Client: The target is a peptidase metallopeptidase domain-containing protein from Cyanophyceae: MGIPTDGIINPGLARRLGDFLDDSGVVTYYLDLSGGGRELVGGRFRKTSGMSKRERRFITGFMDRLDQLTGLSFVRTDSKETALVDIYSLRRYENRRVIGSTFFTPNGYDVTWLDRKKGKVAKKEGATIKHEILHVLGLDHPYGSGFNPDYTTKDTIMSYNHRRRYFDATRSDYAAVAELWGA

The starting nanobody, numbered sequentially, is: QVQLAESGGGLVQAGGSLRLSCAASGRTFELYDMGWFRQAPGKERDFVAGIRAFGGGTYYADSVKGRFTITRDNYKNTLYLQMDSLKPEDTAVYYCKGYNYQDDGGDENAVWGQGTLVTVSS

This is the structural model for those sequences.
């Protein structure tokens, strides 16, 4: 099934990333090395959970796949101050129903998700992580609504309408990424 | 986070027009994907029209294409729905919805207005 790529591409989000990258094509990213604590995330001090080696490998694996599908280079750095994308697991959000967020910051993005299982990547957490990273790349909710009833996670990871067994980016998601950033 | 208030609903004859407004208060309205939804008595809330932040385009349910037009004015922090060629089946409570794309997640992270009733008489 799937979704037409124009249903999940937001050209304005893609342009924002492009403006940061200019001629480089390099997306630098930082995986939280702090072990947990209070961090400035999305313009507010928030409690982070830290990030296990398993969680870091999950994210670097996804970034490597995006690198292979695009003309972009995804480069991990240990410097949160210089990274374009800072990535955190949070203990909570102000709204208890939020499970993930990609914040615009003056120097880039803070990508976050709600910590549900310490040290492990539950399927729903993995889906949220990928969903939030895809926002950085210019993907957005189906035709302007994550609850658009015509689409589920079977069609695009950008939908909030969950179908069981569908916890990964879809062919439509990867087609949209390749359309925006393909070599 | 924004707060939303709809206005412009009322009683109108079939074939007539109405313009709904949704006033947003708060910061960063420009970061919100906005939309209109409607709920007829005894039915679920249905998507009507959406407009993305950042000039990302507009989208319409098939039932309203060509008759309804969604627009936004980021200077006035206002979302509009121009409804032309109204039909009795358009009768519903119309809700403005905003979603700060930064507040992803499960249940009901959208911001909703209180709704405005549109009644289209034969």
């Amino acid at each position: 099934m799937g979704i037409p790529t124009d249903g999940i591409i937001n050209p304005g989000l893609a342009r924002r990333l492009g403006d940061f990258l200019d001629d480089s094509g390099v997306v630098t990213y930082y995986l939280d090395l702090s072990g947990g604590g209070r961090e400035l995330v999305g313009g507010r001090f928030r409690k982070t959970s830290g990030m296990s080696k398993r969680e870091r490998r999950f994210i670097t694996g996804f970034m490597d796949r995006l690198d292979q599908l695009t003309g972009l280079s995804f480069v991990r750095t240990d410097s949160k101050e210089t990274a374009l994308v800072d990535i955190y697991s949070l203990r909570r959000y102000e709204n208890r129903r939020v499970i993930g967020s990609t914040f615009f910051t003056p120097n880039g993005y803070d990508v976050t998700w709600l910590d549900r299982k310490k040290g492990k990547v539950a399927k729903k957490e993995g889906a949220t992580i990928k969903h939030e990273i895809l926002h950085v790349l210019g993907l957005d909710h189906p035709y302007g609504s994550g609850f658009n009833p015509d689409y589920t996670t079977k069609d695009t990871i950008m939908s909030y309408n969950h179908r069981r067994r569908y916890f990964d980016a879809t062919r439509s998601d990867y087609a949209a990424v390749a359309e925006l950033w393909g070599a | 986070q924004v707060q939303l208030a709809e206005s412009g609903g009322g009683l109108v004859q079939a074939g007539g027009s109405l313009r709904l407004s949704c006033a947003a208060s708060g910061r960063t309205f420009e970061l919100y994907d906005m939309g209109w939804f409607r709920q007829a008595p005894g039915k679920e809330r249905d998507f009507v029209a959406g407009i993305r932040a950042f000039g990302g385009g507009t989208y319409y349910a098939d039932s309203v294409k060509g008759r309804f037009t969604i627009t936004r004015d980021n200077y006035k922090n206002t979302l509009y729905l121009q409804m032309d060629s109204l039909k009795p089946e358009d009768t519903a409570v119309y809700y403005c919805k905003g979603y700060n794309y930064q507040d992803d997640g499960g249940d009901e992270n959208a911001v909703w207005g209180q709704g405005t009733l549109v009644t289209v008489s034969s």

All structures and effects here are computed predictions, judged at the interface, rather than measurements.

What do the CDR3 mutations D103E and G106Y do?

Consultant: The binder's D103 rests against target V98, while G106 only grazes R97, I99 and F147. Together they are predicted to improve binding, giving a new working design. E103 adds a hydrogen bond to target N95, and Y106 lies against I99, K124 and H162. Longer reach probably helps, though either mutation could be responsible.

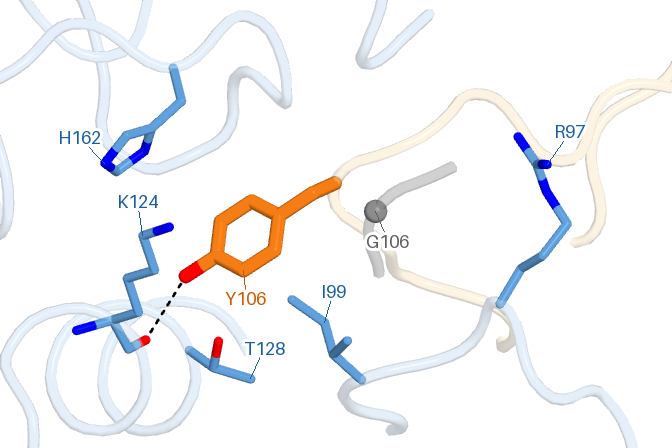
G106Y is shown near target I99, K124 and H162, with the old residue gray, the new orange and the target blue. Only one of the repeated predictions is pictured each time, with dashes for its possible hydrogen bonds; only those that persist from model to model count as bonds in the text.

Client: What about D33G in CDR1, with R52D, F54L and Y59L in CDR2?

Consultant: The binder's D33 sits near the target's like-charged D140. R52 forms a salt bridge with D140 and hydrogen-bonds to target backbone. F54 covers target G12, L13 and F104, and Y59 meets Y143. The predicted loss is large, with no reliable pose. Reversing the charge beside D140 is a plausible cause, but no mutation is isolated.

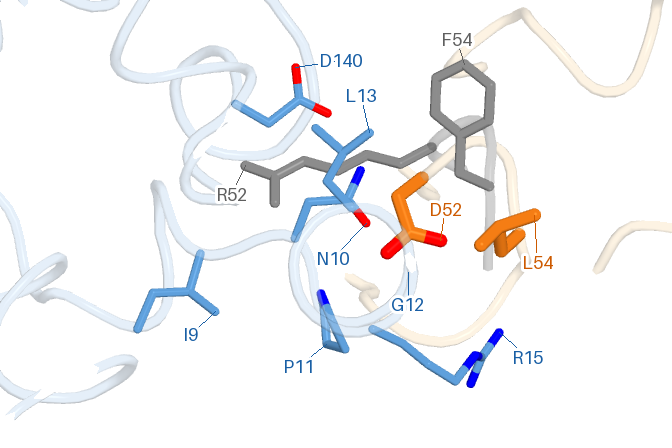
R52D and F54L are shown with target I9, G12, L13 and D140.

Client: And Y59D alone?

Consultant: This replaces the ring lying against target Y143, and is predicted to impair binding. D59 makes no lasting contact, probably because a short, charged side chain cannot replace aromatic packing.

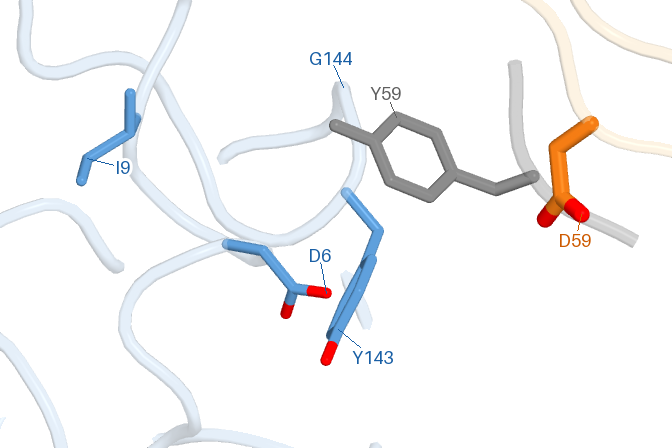
Y59D is shown with target D6, Y143 and G144.

Client: How about Y59L, D104L, Y106L and E108Y?

Consultant: Besides the two tyrosines, this changes CDR3's E108, which touches target R97 and F147, and D104, which hydrogen-bonds to target H135, H141 and Y160 and pairs backbones with I99 and G100. The variant is predicted to diminish binding sharply, and cannot be placed confidently. Losing D104's polar network may matter most, though the mutations are confounded.

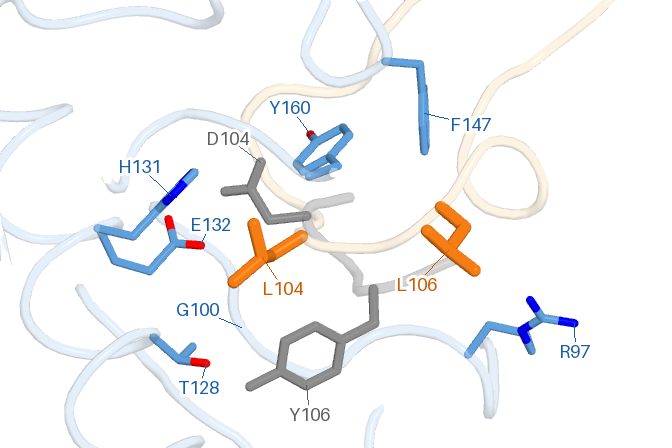
D104L and Y106L are shown with target H131, E132 and Y160.

Client: What does Y101L do?

Consultant: In CDR3, Y101 contacts target L13, F104, H135 and D140, and hydrogen-bonds to H135. The result is a predicted gain, so the working design takes it. L101 keeps only L13 and F104, while the binder's Q102 gains contact with F104. Hydrophobic packing here seems more valuable than the hydrogen bond.

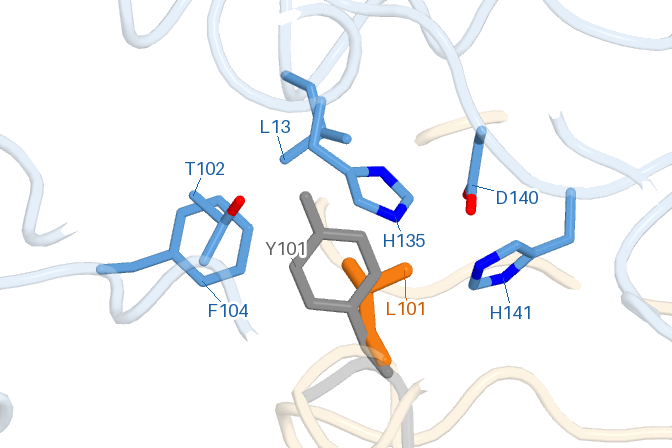
Y101L is shown with target L13, F104 and H135.

Client: And G105F?

Consultant: This CDR3 glycine merely brushes target R97, I99, F147 and Y160. The mutation is predicted to impair binding. F105 reaches R97 and V98, but the binder's E103 loses its bond to N95. A side chain may disturb the loop's shape.

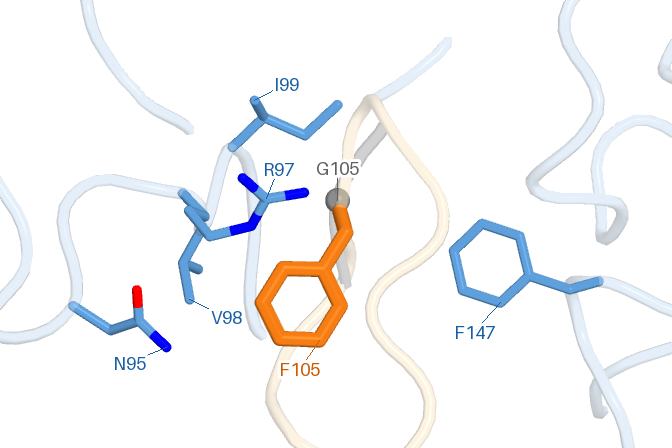
G105F is shown with target R97, V98 and I99.

Client: What about G105D?

Consultant: Replacing the same lightly touching glycine with aspartate brings a predicted loss. D105 also meets target R97 and V98, while the binder's D104 switches a hydrogen bond from H135 to H131. Since such different side chains both lose, the loop probably needs glycine's small size or flexibility.

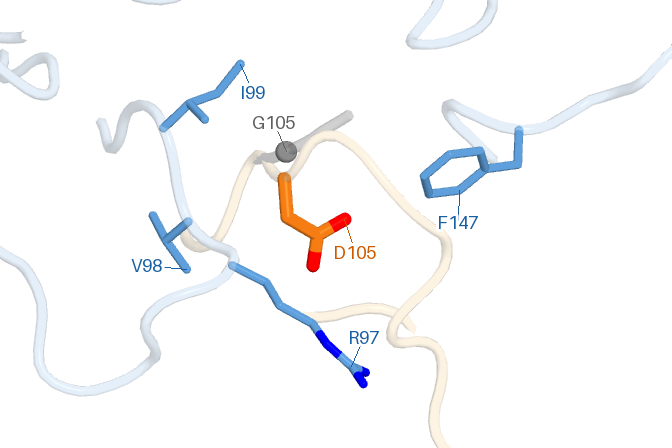
G105D is shown with target R97, V98 and F147.

Client: And Y99R?

Consultant: The binder's Y99, in CDR3, leans on target H141. Predicted binding is essentially unchanged, so the working design keeps tyrosine. R99 hardly reaches H141, suggesting that this contact counts for little.

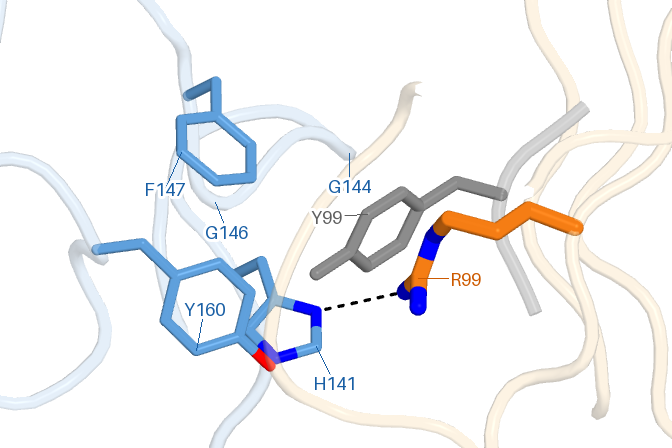
Y99R is shown with target H141 and Y160.

Client: What happens with D33S, Y99K, L101F and E108L?

Consultant: Beforehand, the binder's D33 sits near target D140, Y99 touches H141, L101 meets L13 and F104, and E108 touches F147. The set is predicted to boost binding greatly and becomes the working design. S33 hydrogen-bonds to the backbone of target G144, and K99 to Y160. F101 adds contacts with H135 and D140, and L108 spans R97, V98, F147 and Y160. Less charge repulsion and broader packing could both contribute, but the credit cannot be divided.

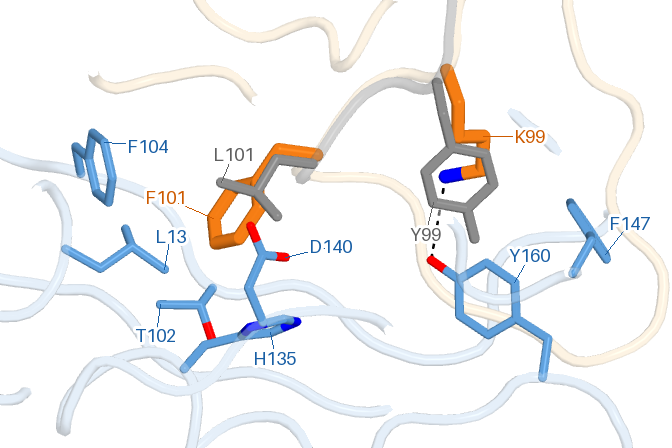
L101F and Y99K are shown with target L13, F104, H135 and Y160.

Client: What about D104V?

Consultant: The binder's D104 lies against target H131 and E132 and bonds to H135, H141 and Y160. Valine causes a large predicted loss, leaving no trustworthy pose. Its side chain cannot hydrogen-bond, so this histidine-rich site appears to need a polar partner, and suits aspartate despite the nearby E132.

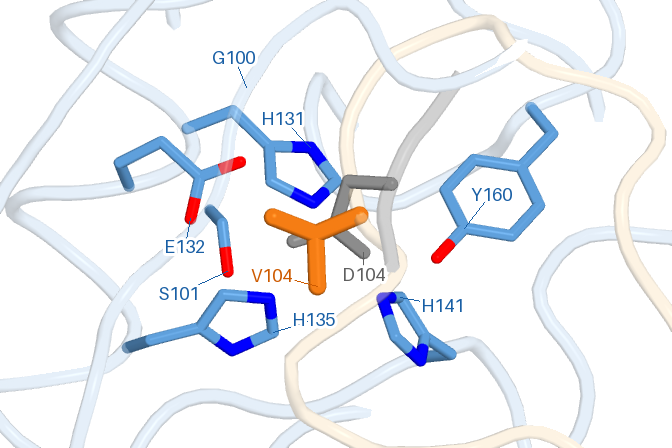
D104V is shown with target H131, H135, H141 and Y160.

Client: And Y59F, F101S, G105K and N109D?

Consultant: The binder's Y59 meets target Y143, F101 covers the L13 and F104 patch, and G105 and N109 skim R97. This variant is predicted to impair binding severely. F59 keeps Y143, K105 touches I99 and D109 bonds to N95, but S101 leaves the patch. That lost packing and the replaced glycine are both plausible causes.

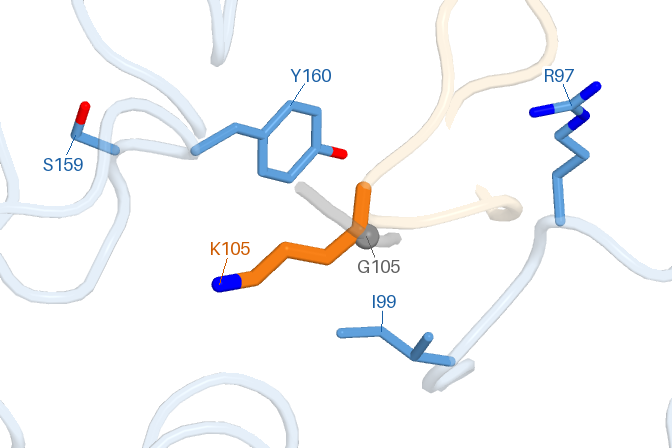
G105K is shown with target R97, I99 and Y160.

Client: How do Y106R and L108E fare?

Consultant: The binder's Y106 contacts target I99, K124, Y160 and H162, while L108 covers R97, V98, F147 and Y160. The pair is predicted to diminish binding. R106 retains I99 but lies near the target's positive R116 and K124, and E108 retains only F147. Repulsion and reduced packing likely combine.

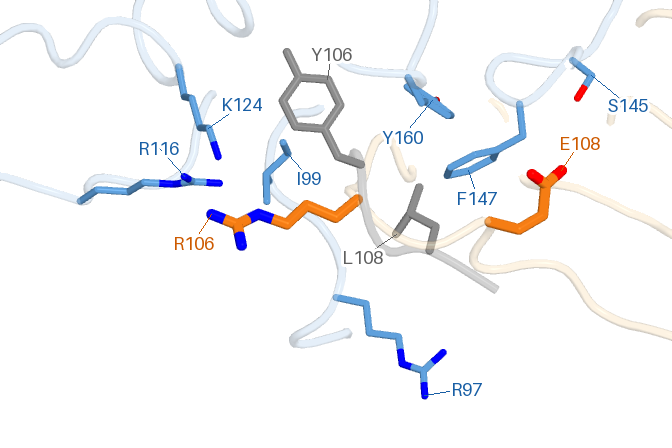
Y106R and L108E are shown with target I99, R116, K124 and F147.

Client: What about L31M, F54L, F101W and D104G?

Consultant: The binder's L31, in CDR1, joins F54 and F101 on target F104, while D104 engages the histidines. The predicted loss is large. The pose shifts, and although M31, L54 and W101 still touch F104, G104 loses the entire hydrogen-bond network. That fits the result for D104V, though the other mutations may contribute.

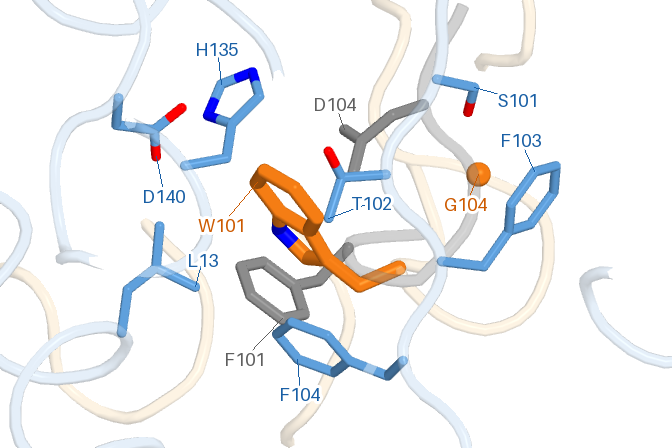
D104G and F101W are shown with target L13, F104 and H135, the old binder overlaid on the new pose.

Client: And F54N?

Consultant: The binder's F54 bridges helical G12 and L13 and strand residue F104 on the target. Asparagine is predicted to impair binding. It keeps L13 and F104, and the binder's G55 gains a backbone bond to G12, but a small amide probably covers this hydrophobic surface less well.

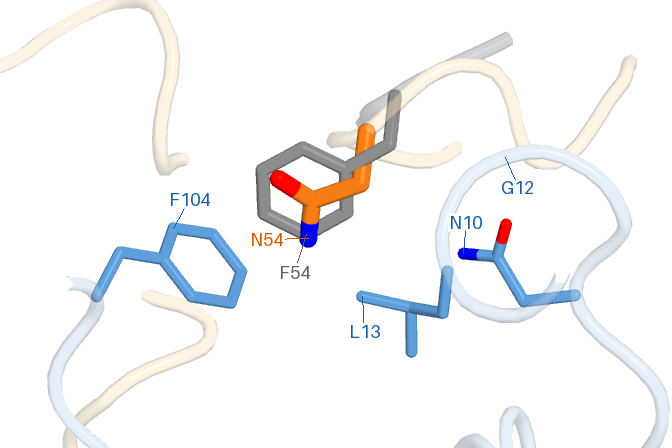
F54N is shown with target G12, L13 and F104.

Client: What do E103D and L108E do together?

Consultant: The binder's E103 touches target V98 and bonds to N95 and, through its backbone, Y160. L108 spans R97, V98, F147 and Y160. A large predicted loss follows. D103 keeps only V98, and E108 only F147. Shorter reach and lost hydrophobic contact probably both matter, though neither is tested alone.

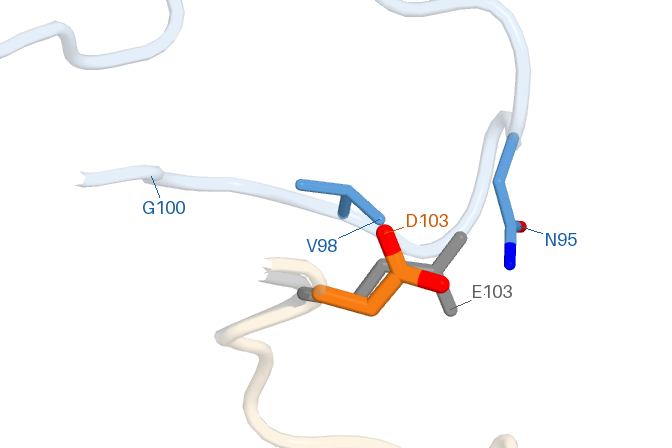
E103D is shown with target N95, V98 and G100.

Client: Which design is best overall, and what does this target want?

Consultant: The best carries D33S, Y99K, Y101F, D103E, G106Y and E108L, with a confidently modelled interface and a large predicted gain over the start: QVQLAESGGGLVQAGGSLRLSCAASGRTFELYSMGWFRQAPGKERDFVAGIRAFGGGTYYADSVKGRFTITRDNYKNTLYLQMDSLKPEDTAVYYCKGKNFQEDGYDLNAVWGQGTLVTVSS

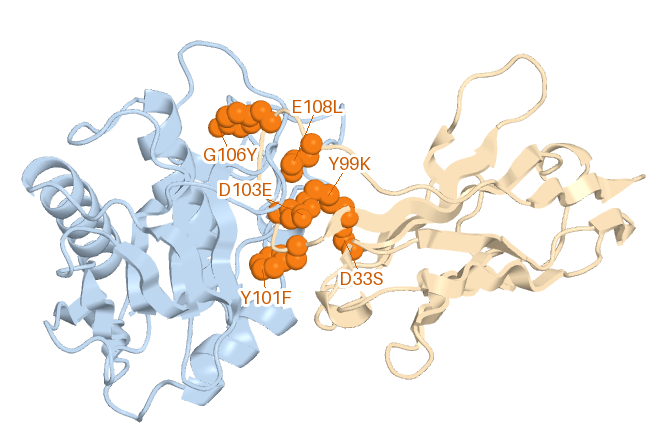
The final complex shows the target in pale blue, the binder in pale orange and the changed side chains as orange spheres.

The predictions favor keeping the binder's D104 among the target's histidines, with glycine beside it at 105. They favor hydrophobic side chains at binder positions 54 and 101 against target L13 and F104, and an aromatic at 59 against Y143.

With support only from combined mutations, they also favor the binder's R52 and an uncharged residue at 33 near target D140, K99 beside Y160, E103 reaching N95, Y106 on I99, and L108 across V98, F147 and Y160.

In the binder, they argue against nonpolar replacements at 104, side chains at 105 and small polar residues at 54 or 59, and more tentatively against serine at 101, positive charge at 106 and glutamate at 108.